The target was molybdenum cofactor guanylyltransferase from Aurantimonadaceae.

Target sequence: MRAGAIILAAGRGSRMGEEGEPKPLRRLAGRPMIAHVVERLAGYTPILVNAPADGSFDAFGEQVVPDVRAGFQGPLAGIEAGLSTLEKYHEEITHAIILPSDTPFLPIDIASRLVTAAKEREIVSVESGGRLHPTVALWPVTLLSTLSRWLDDERPRALRHFLKHVGYSTIAFNPEWGTSGPDPFSNINTPEELAAAERFLTG

Starting minibinder: GKLTKEERRALDKLERDYVLMPYYIHSLLKNLIKLIKDGDVGIEEKRRAAREVERKTKRAIAIFIAEVFEVL

Modelled complex:
């Protein structure tokens, strides 16, 4: 098994950046939020960034991969584009680590734990505090054809529906591991959440 | 025209690959330029990288053209 990565950065980040900066590029402790996520992928290559291809994400990972479907704005479209790129141009890669761009506090070992848990051809995702985090996952690249048919058939675009359809397993993270800080799996969606995260890291 | 479901699916795939191929090639060229500018990288390595980018670019175009012939 050989894993690459797809960081989902094409979502609606406008809540923080109507004046022009996408949410994943907002700074946290002096670096773009997405850069903290890239650090969680040390040792995995290629790292693909699913994002608009306007140059602004070029510094993160090996390739920027835009969505290829009109009208889709959800994570399944980004995963399809990334898996298609891996299947066509990175033939040695069998699995993709999927991470969101707005979860800078993910456990430092999240990638290796996902890979260790995936011993068969299945999606592995994460539960924390009884809550599924479907954008944190390991996917076989061979699911591309199933995903493309799902999208062609205009089936529900929420990631949880697809996971239920193909089947998945989870690894569980226990929230009591000495945390006076933010939930490792919480998204940072608002300027207030970003400011709180800044105080935690710099304070 | 009147496209079968199979023909429509092949055309839709071609249209998706039309988007992906240029961005892959763009990334190859951009990374090559970054490598060429790196003063710590020797000329032999730069030459090897350039030949590899040429090979990958030709292959990506060949894959796309093969898909075009599948819908013809």
């Amino acid at each position: 098994m050989r894993a690459g990565a797809i960081i989902l950065a094409a979502g609606r980040g406008s809540r923080m950046g109507e004046e022009g900066e996408p949410k994943p590029l907002r700074r946290l402790a002096g670096r773009p939020m997405i850069a903290h996520v890239v650090e969680r992928l040390a040792g995995y290559t290629p790292i693909l960034v699913n994002a608009p291809a306007d140059g602004s994400f070029d510094a993160f990972g090996e390739q920027v991969v835009p969505d290829v479907r009109a009208g889709f704005q959800g994570p399944l479209a980004g995963i399809e584009a990334g898996l298609s790129t891996l299947e066509k141009y990175h033939e040695e890669i069998t699995h993709a680590i999927i991470l969101p761009s707005d979860t800078p506090f993910l456990p430092i070992d999240i990638a290796s734990r996902l890979v260790t848990a995936a011993k068969e051809r299945e999606i592995v995702s994460v539960e924390s505090g009884g809550r599924l985090h479907p954008t944190v996952a390991l996917w076989p690249v061979t699911l591309l054809s199933t995903l493309s048919r799902w999208l062609d058939d205009e089936r529900p675009r929420a990631l949880r529906h697809f996971l239920k359809h193909v089947g998945y397993s989870t690894i569980a993270f226990n929230p009591e591991w000495g945390t006076s800080g933010p939930d490792p799996f919480s998204n940072i969606n608002t300027p207030e959440e970003l400011a709180a995260a800044e105080r935690f890291l710099t304070g | 025209g009147k496209l079968t479901k199979e023909e429509r699916r092949a055309l839709d795939k071609l249209e998706r690959d039309y988007v992906l191929m240029p961005y892959y090639i763009h990334s190859l060229l951009k990374n090559l330029i970054k490598l060429i500018k790196d003063g710590d990288v020797g000329i032999e390595e730069k030459r090897r990288a350039a030949r590899e980018v040429e090979r990958k670019t030709k292959r990506a175009i060949a894959i796309f053209i093969a898909e075009v012939f599948e819908v013809l």

All structures were computed, and whether a substitution helped, hurt or preserved binding was predicted rather than measured.

The first round changed the binder's A to L at position 60, and predicted binding was greatly reduced. A60, on the second helix, had rested against the target's Y89. With leucine, the binder could not be placed reliably, perhaps because that spot had little room for a larger side chain.

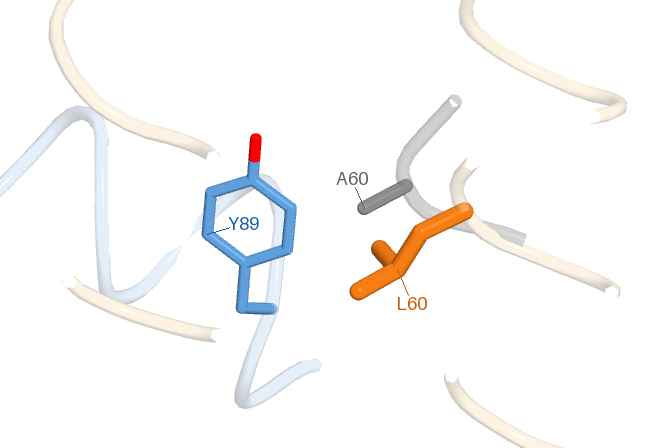
A to L at position 60 beside the target's Y89, with the old side chain gray, the new one orange and the target blue. Here and below, any dashes link polar atoms that lie close in one sampled model; some don't hold up in repeat predictions, and the text doesn't count them.

Round two paired Y to F at position 24 with R to A at position 59, and predicted affinity fell sharply. Y24, on the first helix, had touched the target's Q63 and Y89, while R59, on the second, had made a salt bridge to the target's E91 and a hydrogen bond to its K88 backbone. No dependable binding arrangement emerged, and neither the missing hydroxyl nor the missing arginine could be blamed alone.

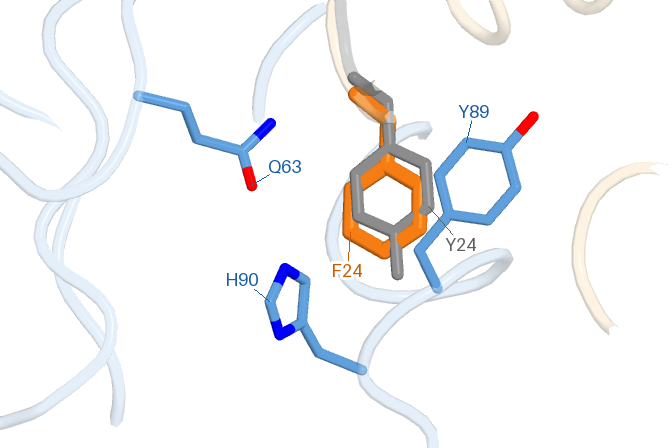
Y to F at position 24, with the target's Q63, Y89 and H90.

Next, S to V at position 27 scored far below the starting design. This first-helix serine had lain against the target's Q63. A branched, nonpolar side chain may have suited that polar neighbor poorly, but the variant's placement was too uncertain to tell.

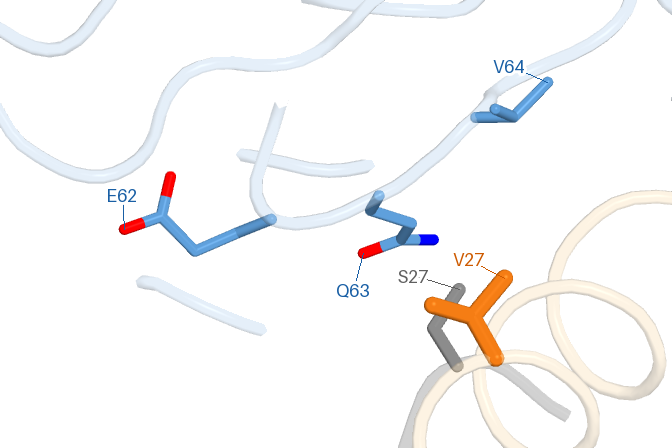
S to V at position 27, with the target's E62, Q63 and V64.

Round four combined K to F at position 13 with A to F at position 60, and was predicted to destabilize the complex severely. The binder lost a positive charge near the target's similarly charged K88, but gained a bulky ring where alanine had met the target's Y89. Crowding was again plausible, though there was no trustworthy complex to inspect.

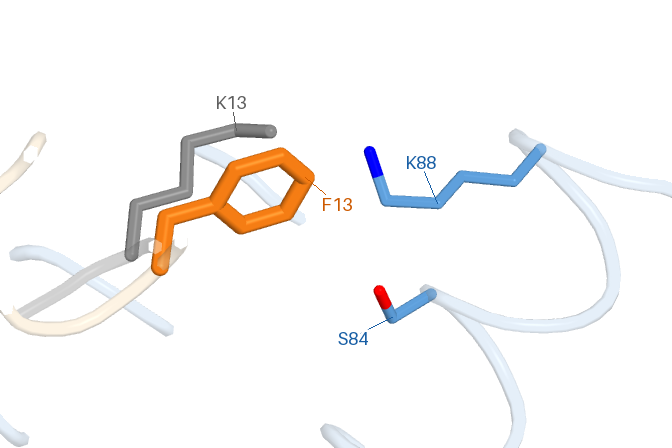
K to F at position 13, overlaid on the earlier design's pose, with the target's S84 and K88.

With D to E at position 17 and Y to I at position 24, round five reduced predicted binding. E17 kept the salt bridge to the target's K88, and I24 still met the target's Q63 and Y89 while adding T85. Elsewhere, the binder's R9 lost its bridge to the target's D152, and R55 replaced R59 as the partner of the target's E91. The cost could not be assigned to either substitution, and the starting design remained the running best.

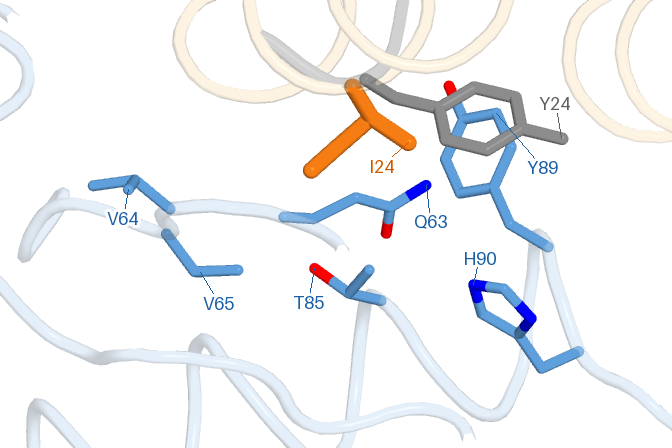
Y to I at position 24, with target residues including Q63, T85 and Y89.

Round six brought V to K at position 19 and L to F at position 29, both on the first helix, and predicted affinity rose sharply. K19 leaned on the target's V68 as valine had, presumably through its hydrocarbon stem, while F29 had no lasting target contact. The binder's L20 gained the target's A81, and its K30 lost a salt bridge to the target's D58. These shifts did not readily explain so large a gain. Both substitutions were carried forward in the new running best.

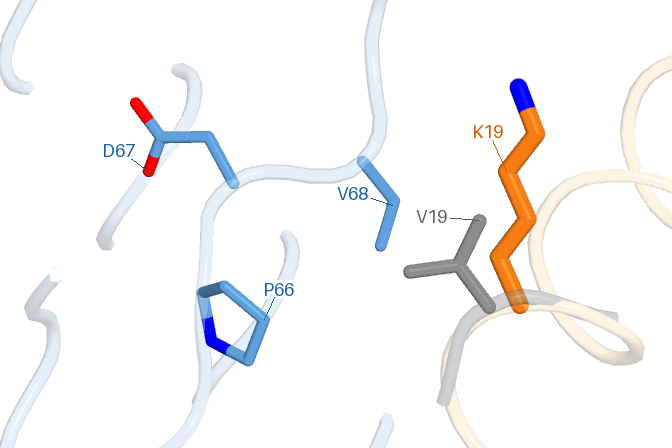
V to K at position 19, with the target's P66, D67 and V68.

In round seven, E to Q at position 6 and I to W at position 63 together scored below the running best. Position 6 had no regular target partner either way. On the second helix, tryptophan kept isoleucine's contacts with the target's K88 and Y89 and reached E91, but the binder's R59 lost its hydrogen bond to the K88 backbone. The large ring may have disturbed its neighbor.

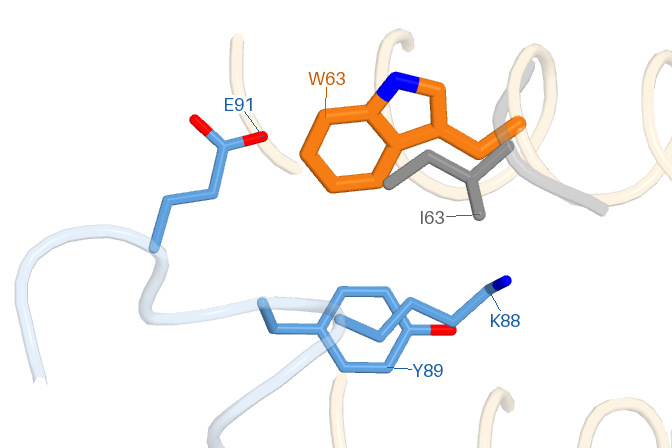
I to W at position 63, with the target's K88, Y89 and E91.

Round eight changed K to F at position 19, and predicted binding was much reduced. The ring only grazed the target's V68, where lysine had packed, and the binder's L20 lost the target's A81. A rigid aromatic group apparently fitted here less well than a flexible chain.

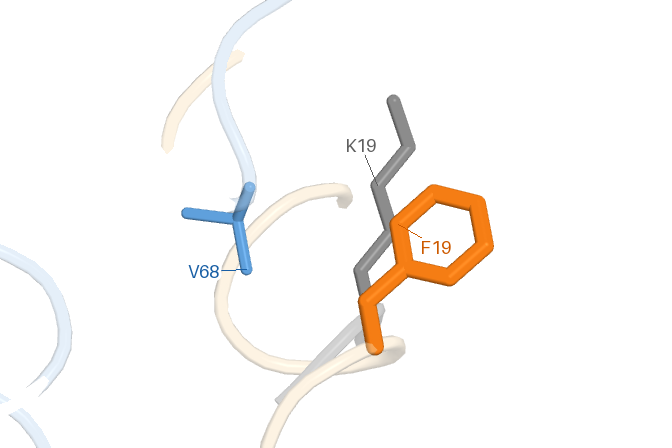
K to F at position 19, with the target's V68.

R to L at position 16, in round nine, was predicted to destabilize the complex. From the first helix, arginine had lain against the target's V68 and R69 and formed salt bridges to its E80 and D152. Leucine merely touched E80. Pairing with the acidic patch was probably worth more than any repulsion from the target's R69.

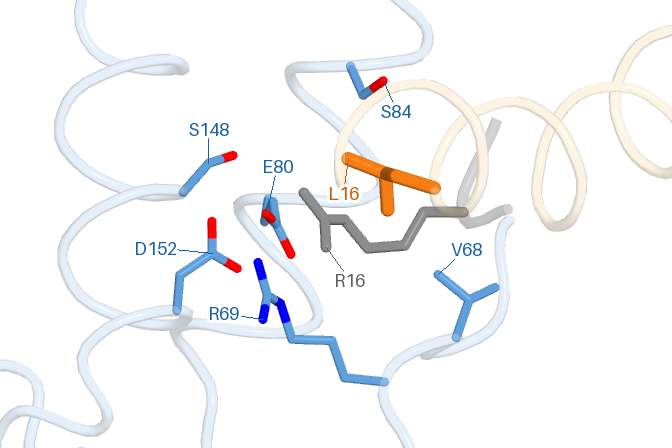
R to L at position 16, with target residues including V68, R69, E80 and D152.

Round ten changed P to L at position 22, and predicted binding was improved. Neither residue made steady contact with the target. Proline lacks the backbone hydrogen that helices use for bonding, so leucine may have steadied the first helix. The binder's R9 gained a hydrogen bond to the target's D152 backbone, while R16 lost its bridge to the target's E80. L22 joined K19 and F29 in the running best.

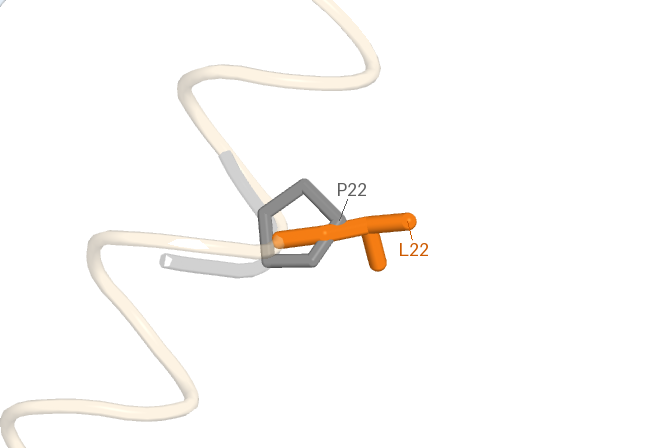
P to L at position 22, with no target residue near enough to draw.

Round eleven tried K to L at position 19 with E to G at position 54, and predicted binding was essentially unchanged. Leucine preserved the contact with the target's V68, and position 54, on the second helix, stayed out of the interface. This suggested that a charge at position 19 was dispensable. Neither substitution was kept.

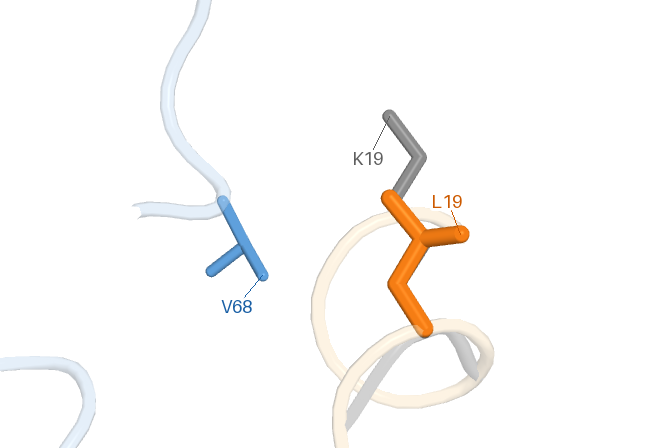
K to L at position 19, with the target's V68.

In round twelve, K to A at position 13 and R to K at position 59 scored about level with the running best, which stayed in place. Alanine removed a positive charge near the target's K88. The binder's K59 held the salt bridge to the target's E91 but gave up arginine's packing and backbone hydrogen bond. The effects may have been small, or may have canceled.

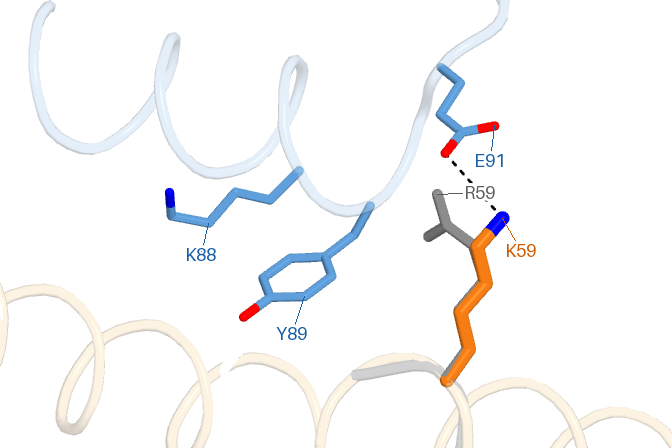
R to K at position 59, with the target's K88, Y89 and E91.

R to K at position 9, in round thirteen, left predicted affinity about the same and was not adopted. Early in the first helix, lysine still touched the target's D152 and bridged to its D153. The lost hydrogen bond to the D152 backbone seemed to matter little.

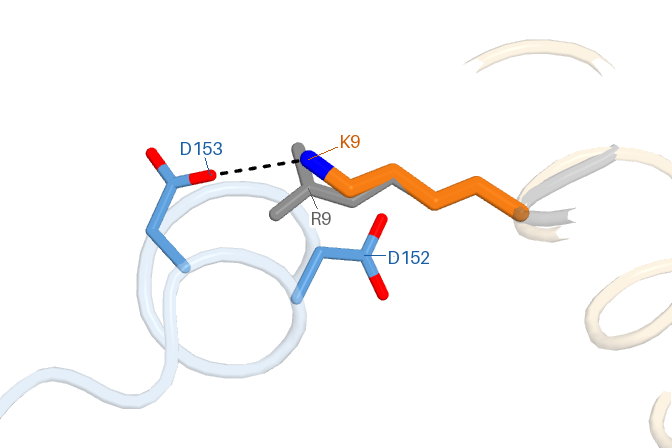
R to K at position 9, with the target's D152 and D153.

Round fourteen changed Y to V at position 24, and predicted affinity fell steeply. Valine retained the target's Y89 but lost Q63, and the binder's L20 slipped off the target's A81. Tested alone this time, the position appeared to need tyrosine's reach, and possibly its hydroxyl, consistent with the earlier phenylalanine and isoleucine variants.

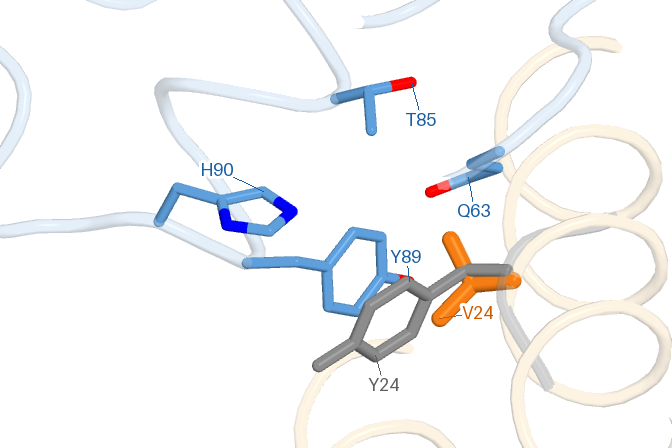
Y to V at position 24, with the target's Q63, T85, Y89 and H90.

After M to L at position 21, in round fifteen, predicted binding held roughly steady. Both side chains only brushed the target's Y89 from the first helix, so exchanging one hydrophobic residue for another probably altered little. Methionine stayed.

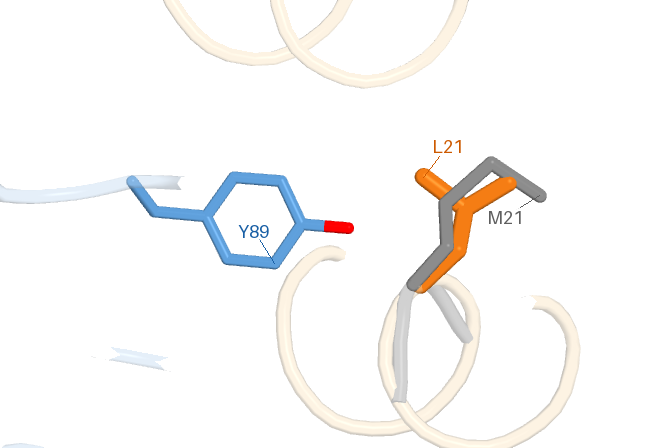
M to L at position 21, with the target's Y89.

Round sixteen tested A to F at position 60 on its own, and it scored below the running best. The ring still met the target's Y89, which gained a hydrogen bond to the binder's M21 backbone. However, the binder's Y24 lost the target's Q63, and R59 lost both its hydrogen bond to the target's K88 and its packing on E91. Extra bulk seemed to come at the expense of neighboring contacts.

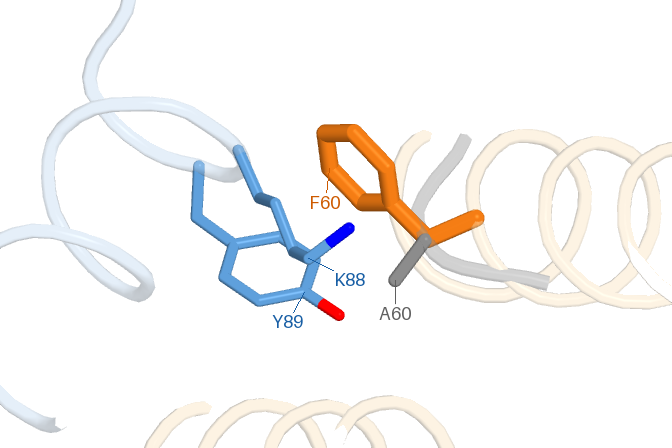
A to F at position 60, with the target's K88 and Y89.

Round seventeen changed L to V at position 20, with little effect on predicted affinity. Valine kept the target's V68 and traded A81 for S84, T85 and Y89. The binder's R16 and E67 regained salt bridges to the target's E80 and K88, respectively, while R59 stopped packing on the target's E91. The added contacts brought no clear advantage, and leucine stayed.

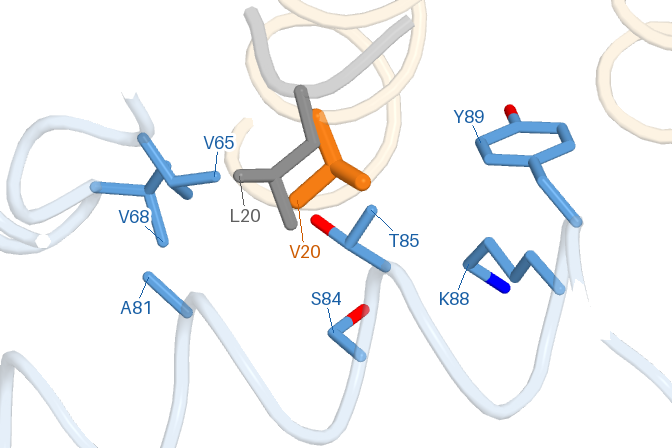
L to V at position 20, with target residues including V68, A81, S84, T85 and Y89.

The best design overall came from round ten and scored far above the start. It carried V to K at position 19, P to L at position 22 and L to F at position 29.

Its sequence was: GKLTKEERRALDKLERDYKLMLYYIHSLFKNLIKLIKDGDVGIEEKRRAAREVERKTKRAIAIFIAEVFEVL

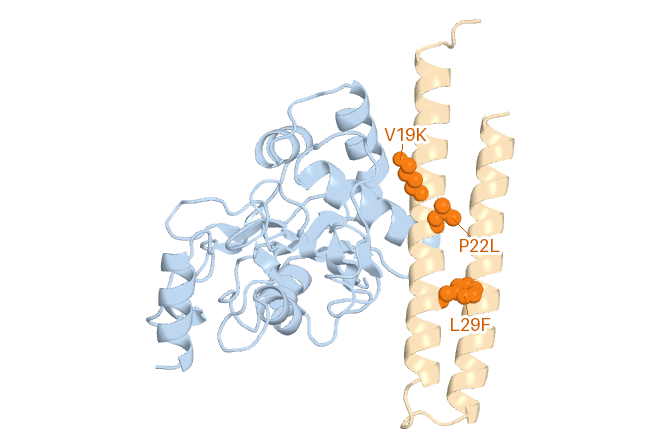
The whole final complex, with the target pale blue, the binder pale orange and side chains that differ from the start as orange spheres.

Against this target, the predictions favored a binder whose first helix carried most of the interface. They preferred tyrosine at position 24, spanning the target's Q63 and Y89, and arginine at 16, near its acidic E80 and D152. Against the target's V68, they accepted lysine or leucine at 19 and leucine or valine at 20. Either arginine or lysine served at 9 and 59, facing the target's D153 and E91. The binder's Y23, K30 and N31 also made contacts but were never varied.

The predictions also favored keeping serine at 27 and a small alanine at 60, and replacing the proline within the first helix. They disfavored phenylalanine at 19, bulk at 60 and, less certainly, tryptophan at 63, where a larger side chain touched more of the target in a design that was predicted to bind less well.